A binder for this site on a Mg-dependent DNase from Spirochaetota had two kinds of chemistry to satisfy. A target strand offered backbone groups that needed hydrogen-bond partners, while the neighboring helix and loops mixed greasy side chains with polar and charged ones.

The target sequence, which may be a single domain of the enzyme, was: MNFFDTHAHIGLIYDDPIEQLRVIQQAKQAGVTRIISINNSLMDFQKVYATLKSVSGIYHAVGVAPSEVTNPGPDWINTIEKSLSLPNVVAVGETGLDYYKQFGDKRSQIELFITQLEIAQKYNKPVIIHNRDAGKDIYDVLTERLPDAGAIFHCYSEDAAYAKKMS

The starting design, an 87-residue minibinder, was: MSDEDTEIAIKFKLDGKTVIHTASNNEEIVFQVGLGDKLVEDVEDLTNAEVVELFEKNKDKVIEFIRKFFGDIEAEIEIIEIEVVPQ

Co-folded model of the target and the binder:
């Protein structure tokens, strides 16, 4: 599947099965036919994937977000690599750098990010990248390590960077 | 999901390599690009098609947004496509 040609919605899918079904049905009613599920942790990926692996139109990214830099899980590299062979696992992510939320230190985040870029290149998968207040370091890393399969930057709607009050 | 969630993607070349930036809020992306001041009262009412047309008319500002997103880089940036997701 060519990831950039899918026109897929990218978003978190919660590990609660009732919430999962509600979100998917609402998306289908709104005309969304493809969803790429992202998760911050491998534990959440494994729970969501186990529930949704047979659901039509649901695809998955697997990775370790910067929020998890101090606890990526045991054997996390091998877990990502094995998961990329699973049906409908189409990307490495969410990964990247977040200098706003004080997750661990910058060096640890960069090492975590670089390792996931290397995995994505090894398996010819695109990456889904989180960037918050880290754009220069993101660019410097990508100058050498942008996977051939490409990258998508997904912007979260919850951040205080939004222009103004929502109702 | 509403029409405002993850509805706009900017596909571009960054030093010859394809990158996509997606946003789930039309109001946010319009302000991030620097066009929100012209549309203060109307930004939250924009359709995806209206956001796409606004960005197509203002590609120079979209490129500047991308440069600032990466910390004021001097990279070569070429806008390939601005898309509604899903379509």

All structures and effects described here came from computation, with no experimental measurement behind them. A script chose the mutations, and each mutant was made from the current lead and compared with it. Mutated positions always belong to the binder.

## Mutant 1: F69A

F69, in the binder's third helix, lay against target N131 and F153 and hydrogen-bonded to N131 through its backbone. Cutting it back to alanine was predicted to be harmful, and the starting design remained the lead. The model could not place the mutant reliably. Alanine keeps the backbone groups, so the missing aromatic ring was the likely cause.

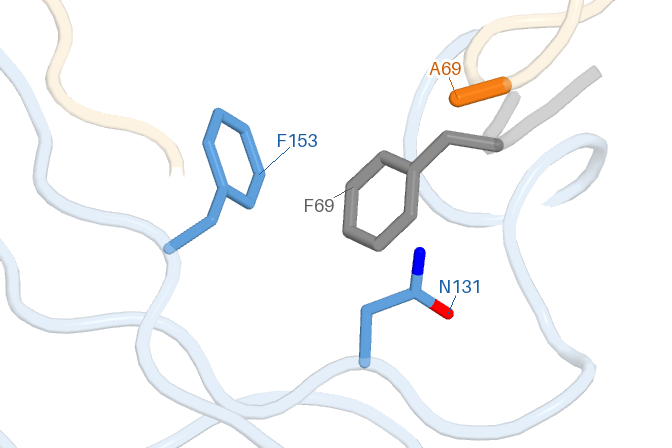
F69A beside target N131 and F153, with the old side chain in gray, the new one in orange and target residues in blue. Only one of the repeated predictions is pictured each time, with dashes for its possible hydrogen bonds; only those that persist from model to model count as bonds in the text.

## Mutant 2: K17L

K17, on the binder's second strand, rested against target L146. With leucine there, predicted affinity was far lower, and no dependable binding mode emerged. Pairing one leucine with another might look attractive, but lysine offers both a greasy stem and a charged tip, and its reach or charge may have mattered.

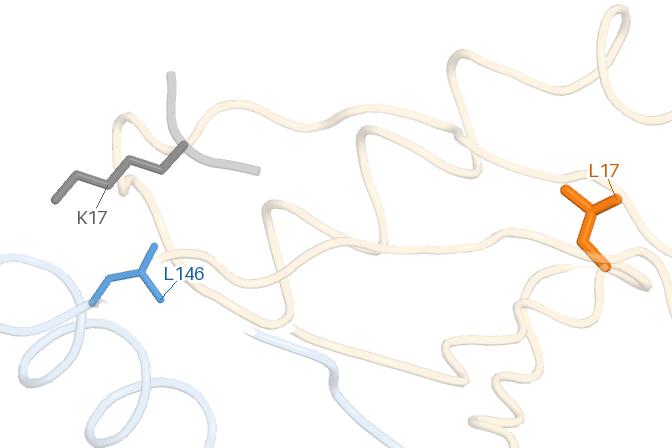
K17L overlaid on the lead's pose, with target L146.

## Mutant 3: K11L

On the first strand, K11 only grazed target F4 and D5. The leucine mutant was far inferior by the score, and its position on the target was uncertain. Such light contacts did not explain so large an effect, although a positive charge near the acidic D5 could have been useful.

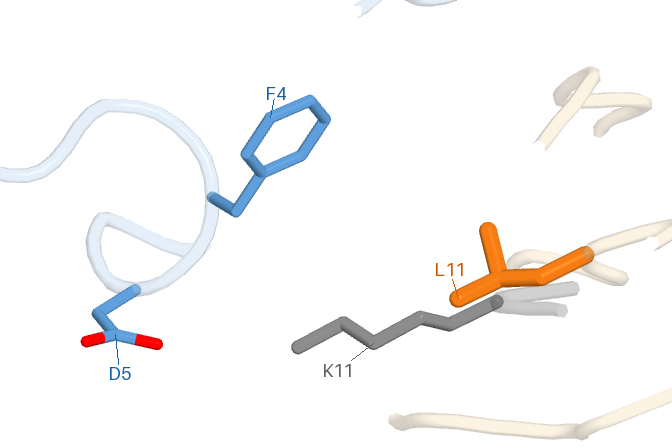
K11L overlaid on the lead's pose, with target F4 and D5.

## Mutant 4: E27D+F70I+E83D

E27, in the first helix, had no lasting contact with the target. F70, in the third helix, sat against target I138, Y139 and F153 and made a backbone hydrogen bond with K136, while E83 on the third strand hydrogen-bonded to target H7. Predicted binding was much weaker for the triple mutant, which the model could not dock convincingly. Losing the F70 ring was a plausible cause, but its effect could not be separated from the shortening of the two acids.

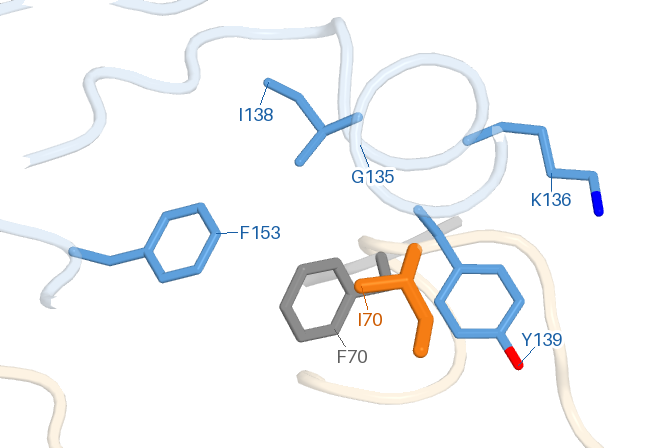
F70I overlaid on the lead's pose, with target G135, K136, I138, Y139 and F153.

## Mutant 5: F70K

Here F70 alone was changed, exchanging the ring that met target I138, Y139 and F153 for a flexible, charged chain. By the model, this mutant was much less likely to bind. No trustworthy complex was obtained. The hydrophobic patch probably needed a broad nonpolar partner and offered little to compensate for burying a charge.

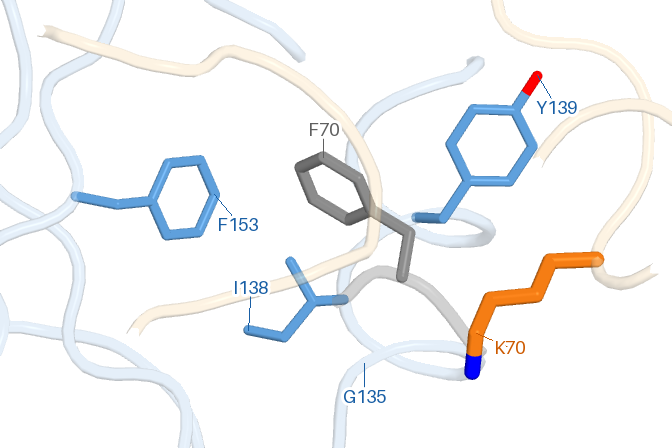
F70K overlaid on the lead's pose, with target G135, I138, Y139 and F153.

## Mutant 6: L14E

L14, on the first strand, leaned on the ring of target Y139. Glutamate in its place was predicted to be very harmful and left the binding mode unresolved. A carboxylate is costly to strip of water, so it may have suited this nonpolar contact poorly or disturbed the binder's own packing.

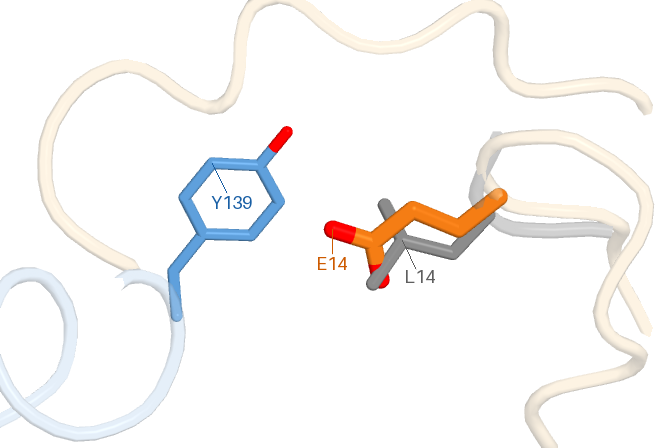
L14E overlaid on the lead's pose, with target Y139.

## Mutant 7: K17Y

This mutant put an aromatic ring in place of the lysine that touched target L146. Predicted affinity fell sharply, and the model again found no convincing arrangement. Both leucine and tyrosine had now fared badly here, suggesting that hydrophobic bulk could not replace the charge or flexibility of lysine.

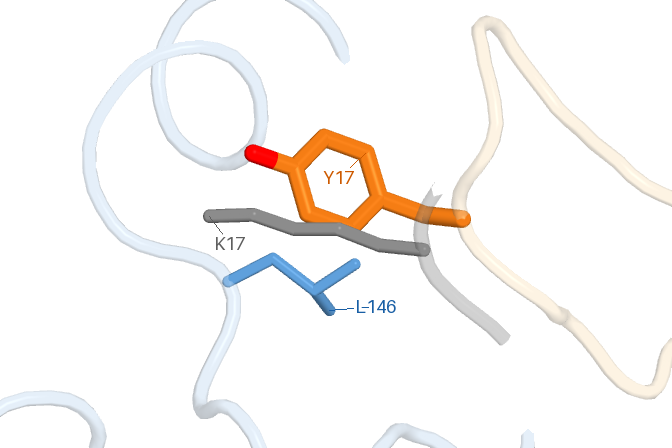
K17Y next to target L146.

## Mutant 8: F69Y

F69Y added a hydroxyl to the ring lying against target N131 and F153. The mutant was superior by the score and became the current lead.

Y69 kept both contacts and the backbone hydrogen bond to N131. Elsewhere, binder V19 gained contact with target L146, and binder F70 with target G135. No hydrogen bond from the hydroxyl appeared, so the gain may have come from a subtly better seating of the binder. Together with F69A, this pointed to a preference for an aromatic ring.

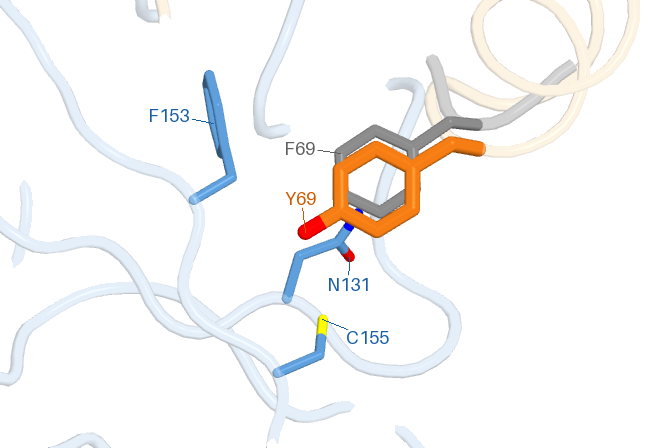
F69Y with target N131, F153 and C155.

## Mutant 9: T22A

In the current lead, T22 on the second strand paired its backbone with target F153 and also hydrogen-bonded to H154. Alanine was predicted to be harmless, with essentially no change, and the F69Y design stayed the lead. A22 lost the bond to H154 but made backbone hydrogen bonds with both F153 and C155. The position seemed to contribute mainly through its backbone, leaving the threonine hydroxyl dispensable.

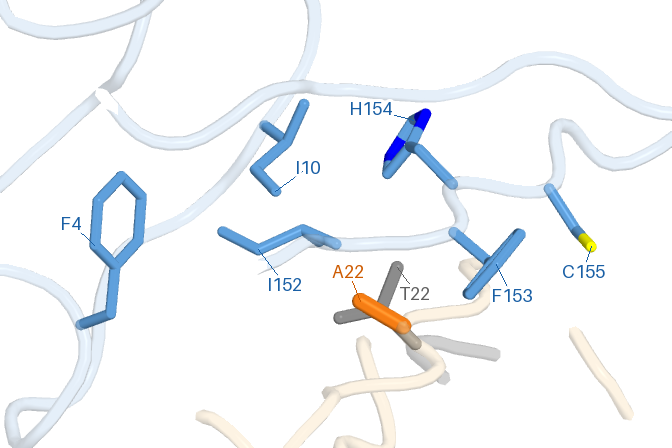
T22A among target F4, I10 and I152 through C155.

## Mutant 10: I73L

I73, in a binder loop following the third helix, touched target Y139. Its isomer leucine gave far weaker predicted binding, with no reliable placement on the target. The one known contact did little to explain this. Isoleucine branches closer to the backbone, and that shape may have supported the loop or fitted the tyrosine better.

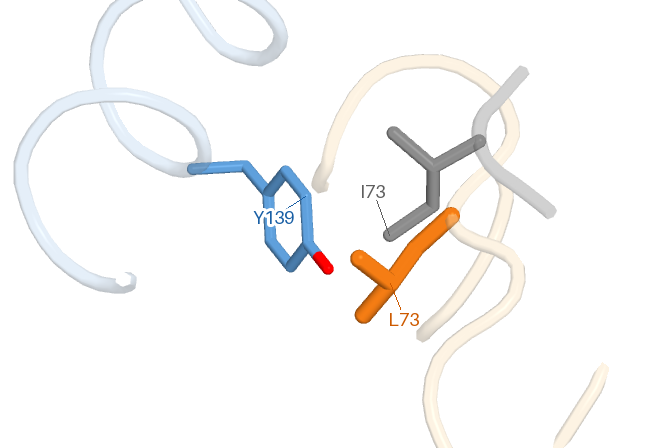
I73L beside target Y139.

## Mutant 11: T22L

T22L placed a larger, nonpolar side chain at the strand position that bonded to target F153 and H154. The model judged the mutant much less likely to bind and could not settle on a complex. Since alanine had been tolerated, loss of the hydroxyl was an unlikely explanation. Leucine more probably crowded the space where the two strands met.

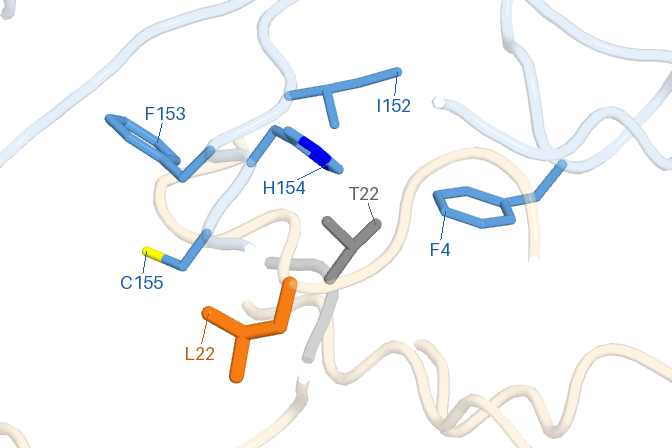
T22L overlaid on the lead's pose, with target F4 and I152 through C155.

## Mutant 12: D15L

D15, in the loop between the binder's first two strands, touched target Y139 and hydrogen-bonded to it. Predicted affinity was higher with leucine, and the current lead became F69Y+D15L.

L15 gave up the hydrogen bond but spread across target Y139, L142, T143 and L146, a largely nonpolar surface that probably suited it better than a carboxylate. Nearby, binder K17 gained a hydrogen bond to the backbone of target L146 and a salt bridge with D148, while binder F70 lost its contact with G135. The new bonds offered a possible reason for preferring lysine at position 17, though they had been absent when it was mutated.

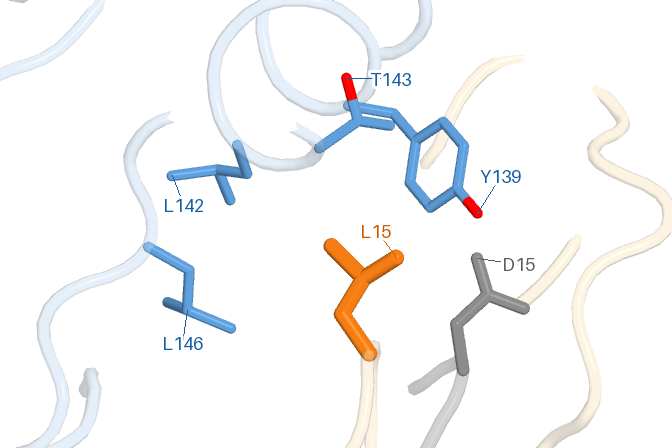
D15L with target Y139, L142, T143 and L146.

## Mutant 13: I20A+E44Q+F70R

I20, on the second strand, contacted target F4 and I152 and paired its backbone with A151 and F153. E44 sat in a loop with no persistent target contact, and F70 still covered target I138, Y139 and F153. The combination was far inferior by the score, and its docking was uncertain. Arginine probably brought the same difficulty as lysine had at position 70, and I20A removed further nonpolar surface, but the individual effects were unknown.

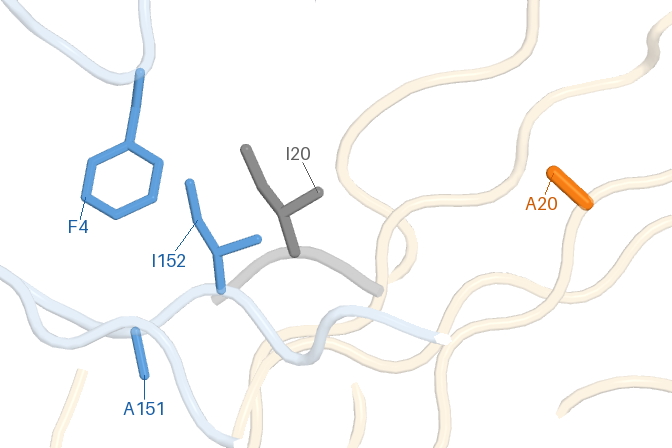
I20A overlaid on the lead's pose, with target F4, A151 and I152.

## Mutant 14: V85N

V85, on the third strand, lay against target H9 in the current lead. Predicted binding was about the same with asparagine, so the mutation was not kept. N85 only brushed target H7 and A8, suggesting that the valine contact had contributed little.

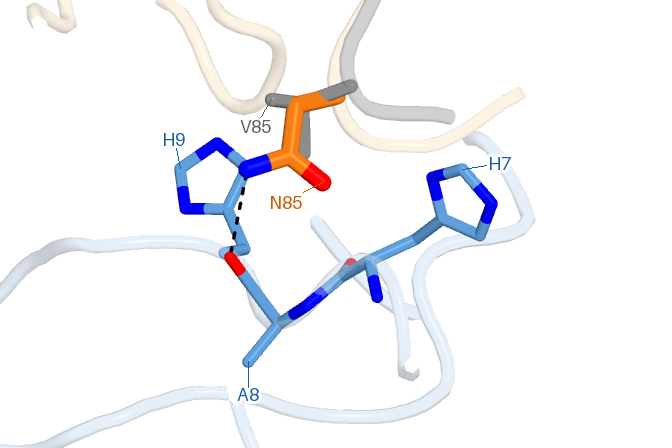
V85N near target H7, A8 and H9.

## Mutant 15: T22A+S24P+E83K

On the second strand, T22 now paired its backbone with target F153 and C155, and S24 made only glancing contact with C155 and S157. On the third, E83 touched and hydrogen-bonded to target H7. Together the mutations were predicted to be helpful, and all three passed into the current lead.

A22 preserved the strand pairing, P24 nestled against target C155, Y156 and S157, and K83 had no lasting target contact. Binder A23 gained contact with target C155, binder P86 with V32, and the backbone of binder Q87 hydrogen-bonded to H9. Binder L14 lost touch with target Y139.

T22A had been neutral alone in an earlier lead, which made the rigid, nonpolar proline ring an appealing explanation. No mutant isolated S24P or E83K, however, so the credit belonged to the set.

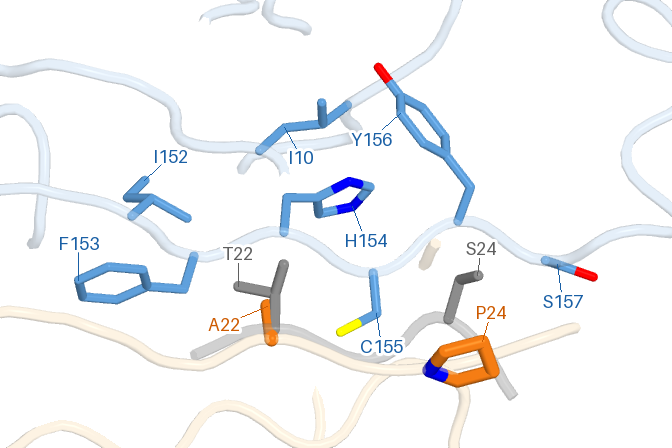
T22A+S24P with target I10 and I152 through S157.

## Mutant 16: M1H+E7F+L15R

M1, at the binder's N-terminus, had no steady partner on the target. E7, on the first strand, hydrogen-bonded to target H154, and L15 covered Y139, L142, T143 and L146. Predicted affinity was much lower for this mutant, and the lead was unchanged.

H1 remained out of steady contact, and F7 lay against target H154 and C155 without the hydrogen bond. R15 touched only T143, bonding to its backbone. Binder L14 regained target Y139, and binder T18 picked up F4 and a backbone bond with A151, but binder V19 lost A151 and binder A23 lost C155. Uncovering the nonpolar patch at position 15 was a likely cost, although E7F could also have contributed.

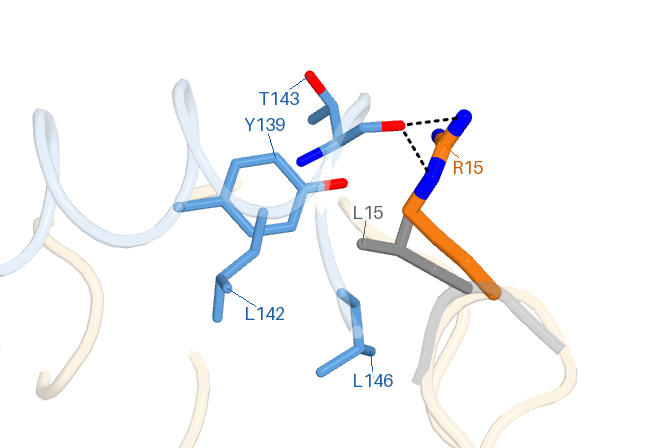
L15R with target Y139, L142, T143 and L146.

## What the predictions favored

The best design overall was mutant 15, carrying D15L+T22A+S24P+F69Y+E83K. Its predicted binding was far stronger than that of the starting design, and its interface was modelled with confidence.

Its sequence was: MSDEDTEIAIKFKLLGKTVIHAAPNNEEIVFQVGLGDKLVEDVEDLTNAEVVELFEKNKDKVIEFIRKYFGDIEAEIEIIEIKVVPQ

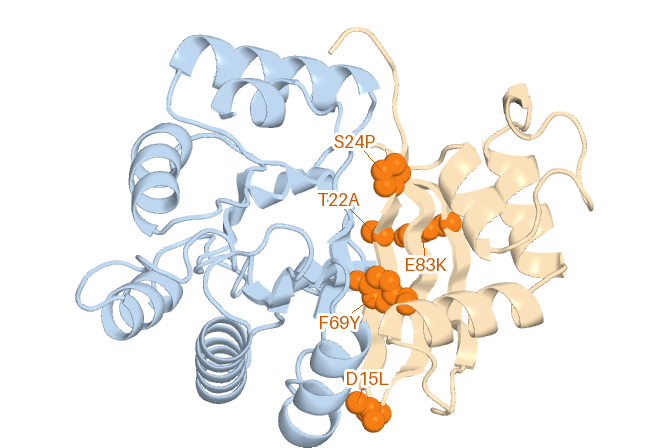
The final complex, with the target in pale blue, the binder in pale orange and side chains that differ from the start as orange spheres.

The predictions favored a binder strand paired with the target backbone at A151, F153 and C155, through binder positions 20 and 22. Position 22 needed a small side chain, alanine or threonine. Proline at 24 fitted against target C155 through S157, though it was tested only in combination.

Beside that strand, the model preferred nonpolar cover for target I138, Y139, L142, L146 and F153. This came from an aromatic ring at binder position 69, with tyrosine ahead of phenylalanine, along with phenylalanine at 70, isoleucine at 73 and leucine at 15. Lysine suited position 17, where it could reach target L146 and D148, while position 85 tolerated a polar replacement.

The changes to avoid, by these predictions, were charge at binder positions 14 and 70, and probably 15, loss of the ring at 69, bulk at 22, hydrophobic replacements for K11 or K17, and even the modest reshaping of I73 to leucine.